Changes to an antibody Fv against a DUF3791 protein

The target is a DUF3791 domain-containing protein from Bacillota.

Target sequence: MSQTLQFKVFCIEQYKNKHNMTGAETMKRFKEYGVFNYLGSFFDVLHSTGAKYIVEDIDMFIAARQ

Starting Fv, numbered sequentially along each chain: VH: QVQLQESGPGLVKPSETLSLTCTVSGGSISISKYIWGWIRQPPGKGLEWIGSIDGSGSTYYNPSLKSRVTISVDTSKNQFSLKMNSMTAADTAVYYCARLYDLQPGKKGGPLSLLVRYWGQGTLVTVSS VL: QSALTQPPSVSGAPGQRVAISCTGSSALMDGSVGVHWYQQLPRTAPKLLIYGNKYRFSGVPDRFSGSQSGTSASLVITGLQPEDEADYFCQSTDSNTNRLVFGTGTKVTVL

Folding the sequences together gives this model.
């Protein structure tokens, strides 16, 4: 599994736990708002961010697209 | 956790050049993805954006300061810097380095929506005659 | 270039509601992602409070709320508490120049 794919899985787990969602619901939401491409494009910086801060960044990303 | 720390002299003589460095820790810098900035606050007063630098090396400066300001990035040291020429007593302030965040990073050709995601602790720079 | 104007101060007793206005040009208030708000406690760096007009940053109590309409944005604090005594700044990006603009700042005093 690539480092980028491992990071995306990590983000799904952190996000679902913060929002009390299932993995399937989280994957659907990430697909809907383009989160997977965002995580891939910014991997070099985002993957070194702590778990709390990465979920905050994803929340801000989604908010801007609602 | 990303942390920003300002370093440089706390005292500058009038007419001299201020040189500050911001060291970024807690992650690798991908300067092509983020915007780095300097913001200052005179004691007891409001916040003033000084300028920013993006990942391509393009700089954006507050028009009121543009003639005196240079911002640069050193990716090998995880640092970005501020130089401000011709300092006066009016330039006495707390100087913050910052990482800006564009809420719409995937939107090409549109306006940026910038906020300050991370603030440094701030460093007081006094200009004393 | 346009500015973001805030009242210099507002005050309220504990438990009351205070509101802080932030007004600016159409370029600063064009509604694309909007206005952000920062709280600055004495002798500390500002911290993000509200982003995108109305979204509370992580850990911000729900007594803080934000809105934007026309050329004005507002931060509202309900149930005012002593620890809310701070300086508050709105901030936007000029949609024509992509330059970062802070509001003039508002001191909230808890009576």

Every structure and binding outcome described here is a computational prediction, not a measurement.

Mutant 1. Light-chain Tyr51→Met, in the framework, is predicted to impair binding relative to the parent, the best design so far and here the starting Fv. Neither can be placed reliably on the target, so no contacts explain the difference.

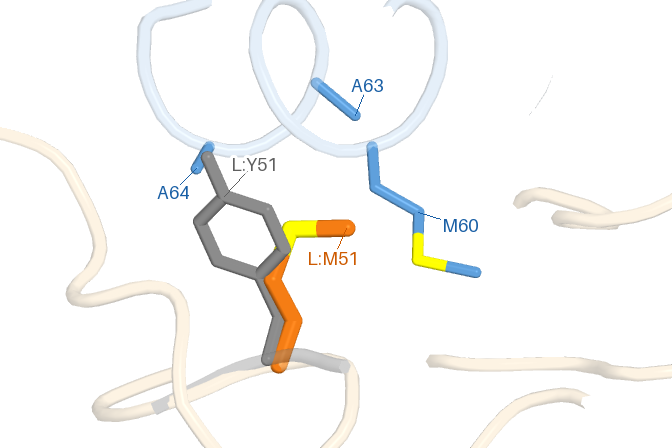
Light-chain Tyr51→Met near target Met60, Ala63 and Ala64, with the parent overlaid on the mutant's pose, the old side chain gray, the new one orange and target residues blue. The close-ups each come from a single predicted structure, whose polar contacts are dashed; only those that persist from model to model count as bonds in the text.

Mutant 2. With heavy-chain Pro105→Leu in CDR-H3 and light-chain Tyr51→Lys, the modelled interface deteriorates. The docking remains uncertain, and the effects of the two changes cannot be separated. Neither is kept.

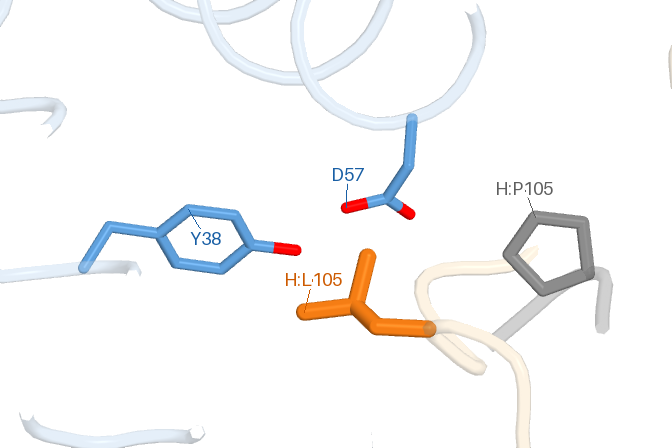
Heavy-chain Pro105→Leu near target Tyr38 and Asp57, with the parent overlaid on the mutant's pose.

Mutant 3. Heavy-chain Gln104→Arg and Arg117→Leu, both in CDR-H3, are predicted to be tolerated, with no clear gain. Arg104 only grazes target Ala64 and Arg65, and Leu117 just brushes target Met60. Such marginal contacts probably offer little grip, and the parent stays.

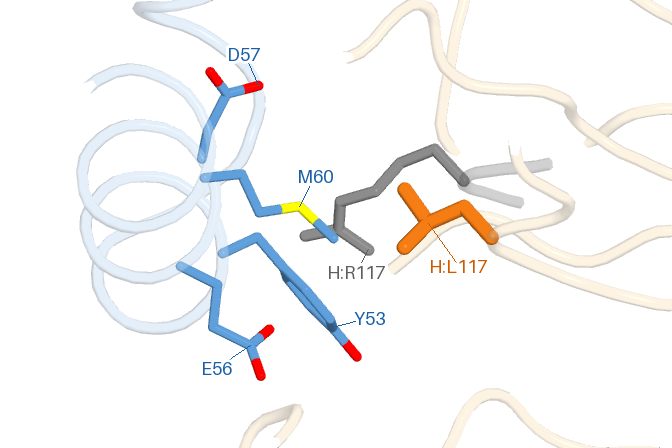
Heavy-chain Arg117→Leu with target Tyr53, Glu56, Asp57 and Met60.

Mutant 4. Pairing heavy-chain Ser30→Tyr in CDR-H1 with light-chain Tyr51→Met is predicted to be damaging. The added tyrosine fails to rescue the light-chain change, and there is still no dependable binding geometry to interpret. Both are dropped.

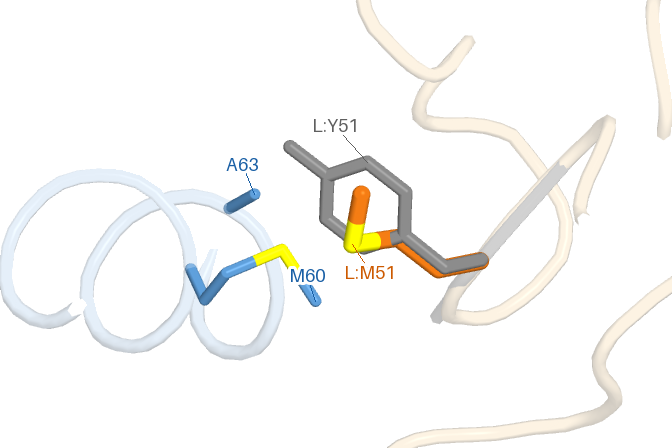
Light-chain Tyr51→Met near target Met60 and Ala63, with the parent overlaid on the mutant's pose.

Mutant 5. Heavy-chain Gly26→Tyr in CDR-H1, with Arg99→Gln and Tyr101→Leu in CDR-H3, leaves predicted binding about the same. Altering bulk and charge across these two loops does not settle the Fv on the target, and the parent is retained.

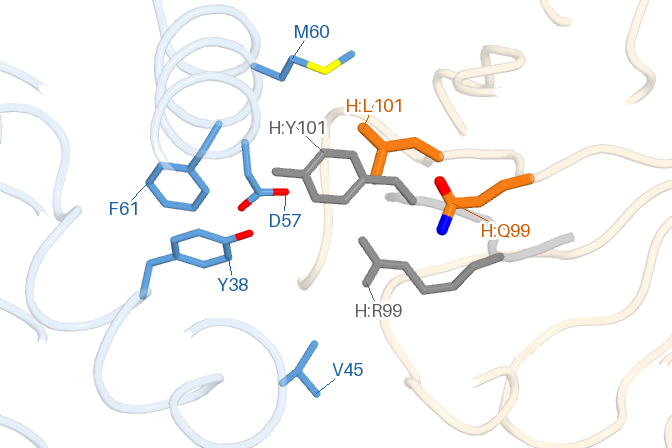
Heavy-chain Tyr101→Leu and Arg99→Gln with target Tyr38, Val45, Asp57, Met60 and Phe61.

Mutant 6. Light-chain Ser58→His, in CDR-L2, is predicted to destabilize the complex. A ring replaces a small hydroxyl side chain, but the placement is too uncertain to show why this matters. Serine stays.

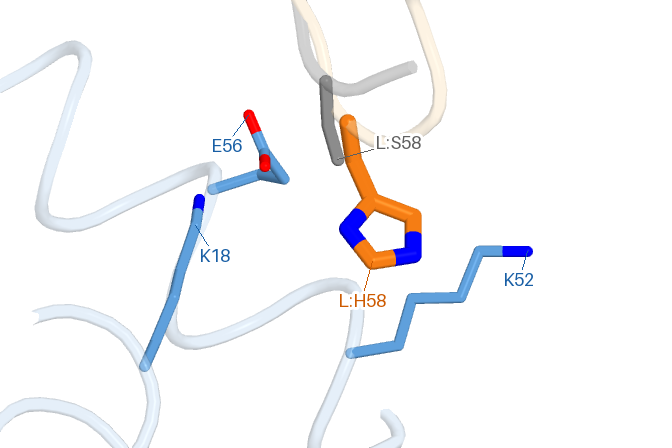
Light-chain Ser58→His with target Lys18, Lys52 and Glu56.

Mutant 7. Heavy-chain Tyr60→Asn in CDR-H2 and Pro105→Asp in CDR-H3 are together predicted to be roughly neutral. With these more polar side chains the Fv still lacks a well-defined position, and neither is carried forward.

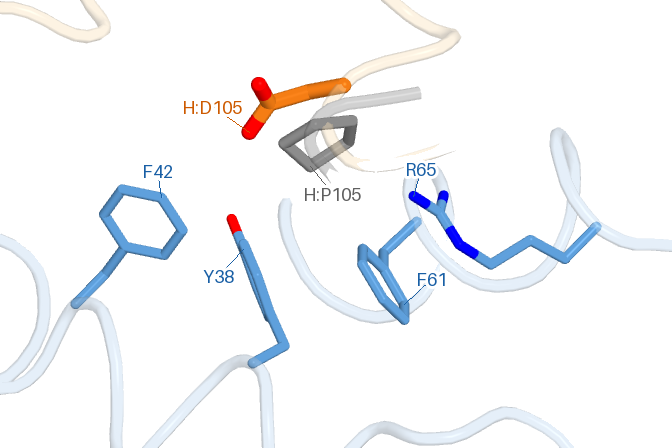
Heavy-chain Pro105→Asp with target Tyr38, Phe42, Phe61 and Arg65.

Mutant 8. Heavy-chain Pro105→Ile is predicted to improve binding greatly. The Fv now has a defined position, with Ile105 lying against target Tyr38 and Phe42 and its backbone hydrogen-bonded to target Arg65. A branched hydrocarbon plausibly suits this aromatic patch, and removing proline may also free the loop's backbone. Leucine and aspartate remove proline too, without a gain, but each comes with a second change that could mask one. This mutant becomes the parent.

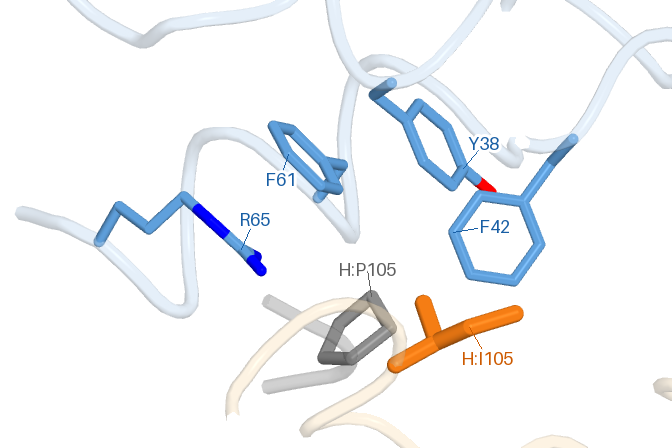
Heavy-chain Pro105→Ile with target Tyr38, Phe42, Phe61 and Arg65.

Mutant 9. With heavy-chain Tyr101→His and Gln104→Asn, the modelled interface improves. Tyr101 rests on target Met60, whereas the smaller histidine hardly reaches it, and position 104 has no lasting target contact before or after. These local contacts do not explain the gain. Heavy-chain Lys107 newly leans on target Ala64, however, so the pair may help by reshaping CDR-H3. Both changes are carried forward.

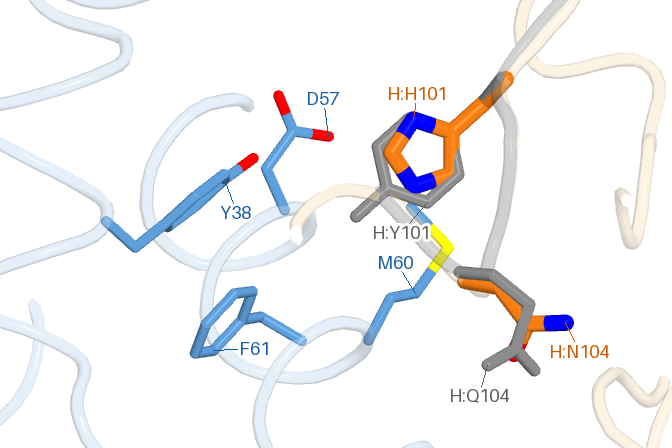
Heavy-chain Tyr101→His and Gln104→Asn with target Tyr38, Asp57, Met60 and Phe61.

Mutant 10. Heavy-chain Ile31→Ser and Lys33→Tyr in CDR-H1, with Arg117→Lys in CDR-H3, are predicted to stabilize the complex. Lys33 touches target Phe42 and hydrogen-bonds to the backbone of target Ser41. Tyr33 instead nestles among target Tyr38, Phe42, Val45 and Leu46, and hydrogen-bonds to target Tyr38 and Asp57. A ring tipped with a hydroxyl seems well matched to this hydrophobic patch and its polar edge.

Ser31 keeps the contact with target Val45. Arg117 forms salt bridges to target Glu56 and Asp57, while Lys117 retains only the latter and adds contact with target Met60. Elsewhere, heavy-chain Tyr118 gains a hydrogen bond to target Glu56, and light-chain Tyr51 and Tyr55 lose, respectively, packing and a hydrogen bond at target Ala63. No single change can be credited, and all three enter the parent.

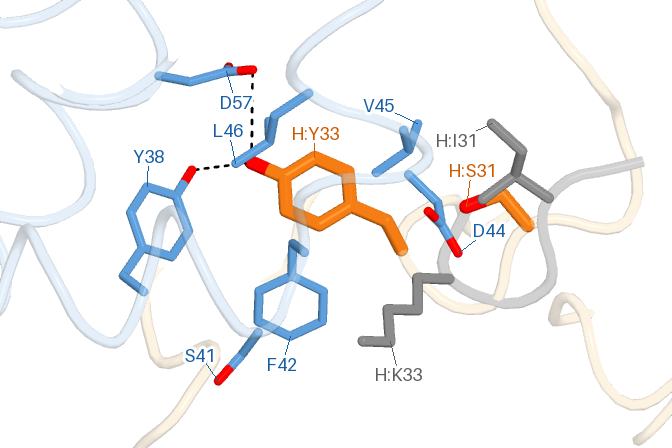
Heavy-chain Lys33→Tyr and Ile31→Ser with target Tyr38, Ser41, Phe42, Val45, Leu46 and Asp57.

Mutant 11. Heavy-chain Ser31→Thr and Tyr34→His, in CDR-H1, are predicted to be tolerated, without clear benefit. Both positions still lie against target Val45, which suggests that this contact accepts several side chains. Heavy-chain His101 gains packing with target Met60, and heavy-chain Lys117 adds packing and a salt bridge with target Glu56. The extra contacts bring no net advantage, so the parent stays.

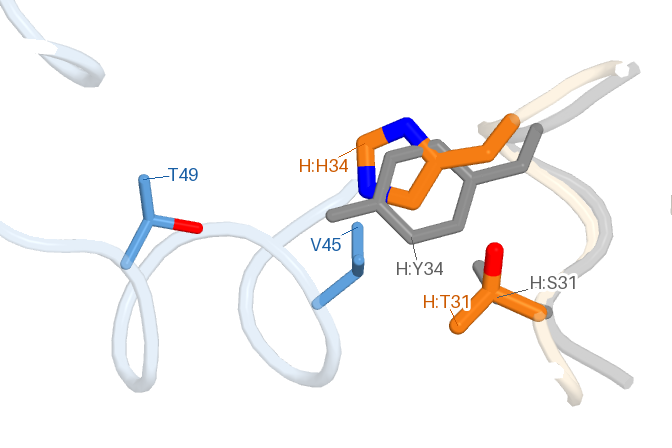
Heavy-chain Tyr34→His and Ser31→Thr with target Val45 and Thr49.

Mutant 12. Under heavy-chain His101→Leu and Lys117→Tyr, the modelled interface deteriorates sharply. Position 101 remains marginal, skimming target Met60 and now Asp57. Tyr117 keeps contact with target Met60 and hydrogen-bonds to target Glu56, but the salt bridge to target Asp57 is gone.

Heavy-chain Leu103 and Lys107 also lose their packing against target Ala64, and heavy-chain Tyr118 its bond to target Glu56. A new backbone hydrogen bond from Leu103 to target Arg65 and renewed contact between light-chain Tyr51 and target Ala63 do not compensate. Losing a positive charge beside acidic residues may contribute in this docked parent, although mutant 3 tolerates that loss in the starting Fv. Both changes are discarded.

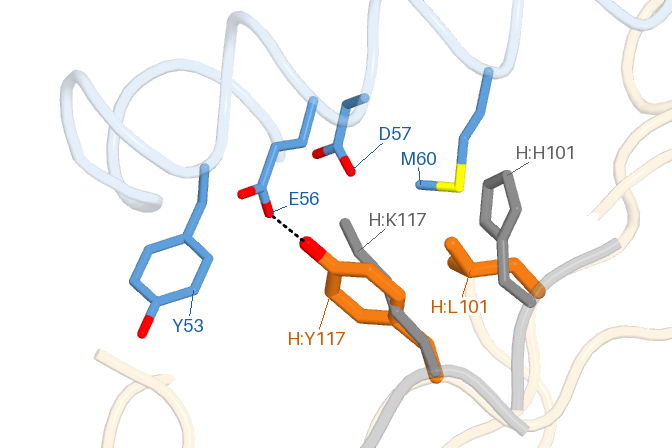
Heavy-chain Lys117→Tyr and His101→Leu with target Tyr53, Glu56, Asp57 and Met60.

Mutant 13. Heavy-chain Tyr33→Asp with Lys117→Leu is predicted to be severely damaging. The Fv no longer docks reliably. Judging from the parent, aspartate would put a negative charge on the hydrophobic patch near target Asp57, while leucine would remove the salt bridge to that same residue. Either could be responsible, and neither is kept.

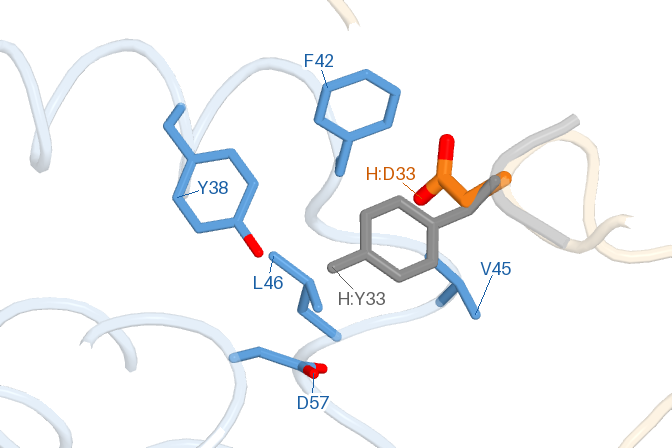
Heavy-chain Tyr33→Asp near target Tyr38, Phe42, Val45, Leu46 and Asp57, with the mutant overlaid on the parent's pose.

Mutant 14. Heavy-chain Tyr118→Gln in CDR-H3 and light-chain Phe57→His in CDR-L2 are predicted to be advantageous. Tyr118 sits against target Tyr53 and hydrogen-bonds to target Glu56, whereas Gln118 makes no persistent contact. Phe57 covers target Glu56 and Met60, which His57 only grazes. These reduced contacts do not account for the gain, though polar side chains may be more comfortable near this charged surface. Both changes pass into the parent.

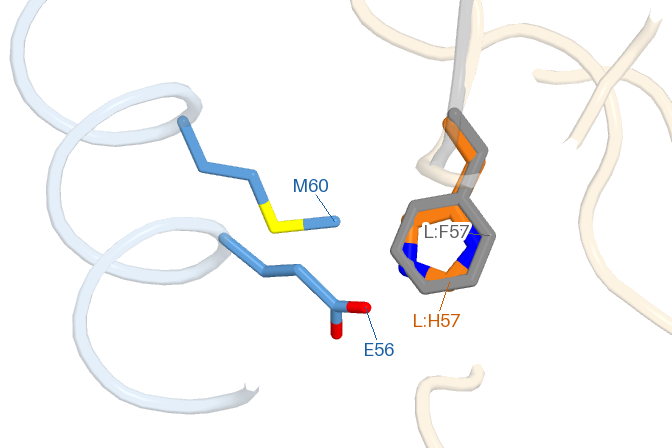
Light-chain Phe57→His with target Glu56 and Met60.

Mutant 15. Heavy-chain Tyr33→Asn is predicted to impair binding greatly. Asparagine still touches target Phe42 and Val45, but loses the contact with target Leu46 and the hydrogen bond to target Asp57. Added packing of heavy-chain Ser31 against target Val45 does not make up for this. The lone change isolates the value of Tyr33, probably its ability to cover the patch and reach the acid beyond it. Tyrosine stays.

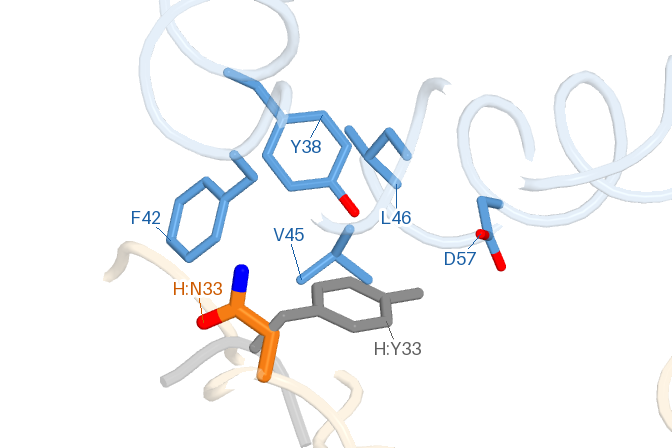
Heavy-chain Tyr33→Asn with target Tyr38, Phe42, Val45, Leu46 and Asp57.

Mutant 16. Light-chain Tyr51→Arg is predicted to destabilize the complex severely. The parent's tyrosine lies against target Met60, while the mutant has no trustworthy placement. An aromatic face probably suits methionine better than a flexible, charged chain does. Methionine and lysine at light-chain position 51 also appear only in poorer mutants, consistent with a preference for the ring. The parent is retained.

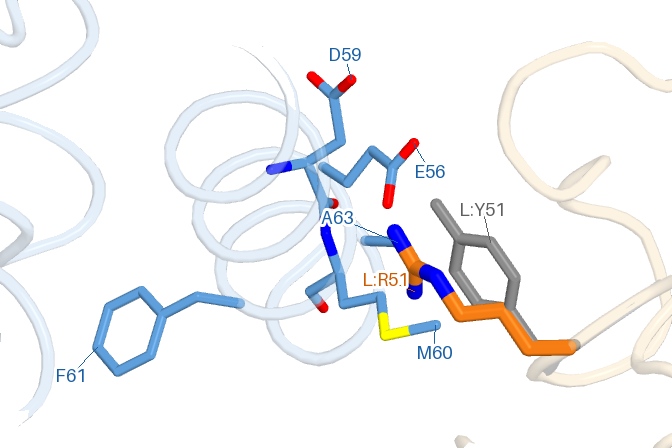
Light-chain Tyr51→Arg near target Glu56, Asp59, Met60, Phe61 and Ala63, with the mutant overlaid on the parent's pose.

The best design is mutant 14, with a confidently modelled interface and far better predicted binding than the starting Fv. It carries heavy-chain Ile31→Ser, Lys33→Tyr, Tyr101→His, Gln104→Asn, Pro105→Ile, Arg117→Lys and Tyr118→Gln, plus light-chain Phe57→His.

Final sequence: VH: QVQLQESGPGLVKPSETLSLTCTVSGGSISSSYYIWGWIRQPPGKGLEWIGSIDGSGSTYYNPSLKSRVTISVDTSKNQFSLKMNSMTAADTAVYYCARLHDLNIGKKGGPLSLLVKQWGQGTLVTVSS VL: QSALTQPPSVSGAPGQRVAISCTGSSALMDGSVGVHWYQQLPRTAPKLLIYGNKYRHSGVPDRFSGSQSGTSASLVITGLQPEDEADYFCQSTDSNTNRLVFGTGTKVTVL

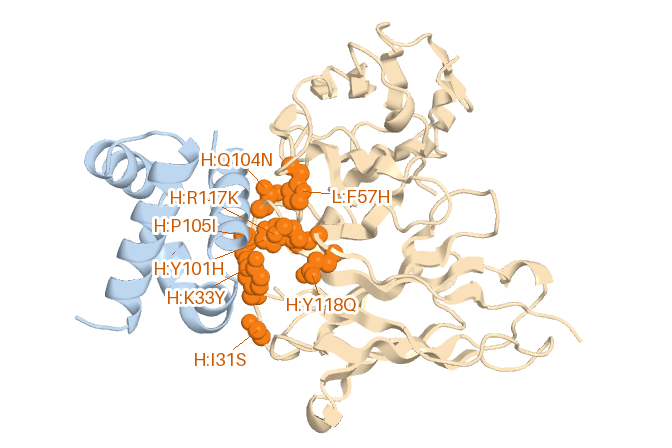
The whole final complex, with the target pale blue, the Fv pale orange and side chains that differ from the start as orange spheres.

The predictions favor a binder that covers two hydrophobic areas on the target's helices. At the first, formed by target Tyr38, Phe42, Val45 and Leu46, they favor a branched, nonpolar isoleucine at heavy-chain 105, with its backbone bonded to target Arg65, and a tyrosine at heavy-chain 33 that also reaches target Asp57. Heavy-chain positions 31 and 34, beside target Val45, appear more permissive.

At the second, around target Met60, they favor the ring of light-chain Tyr51, joined by heavy-chain Leu103, Leu115 and Lys117, although the leucines are untested. Keeping a positive residue at heavy-chain 117 looks prudent, but it is never changed alone and its salt bridge is absent from the final model. Hydrogen bonds surround this area, from heavy-chain Lys107 to the backbone of target Ala64, light-chain Tyr55 to target Gln66, and light-chain Ser58 to target Glu56.

The predictions disfavor short polar or acidic residues at heavy-chain 33, flexible or basic replacements for light-chain Tyr51 and, at least in the starting Fv, histidine at light-chain 58. They give little reason to pursue extra contacts with target Glu56, since mutants add them without benefit and shed them while improving.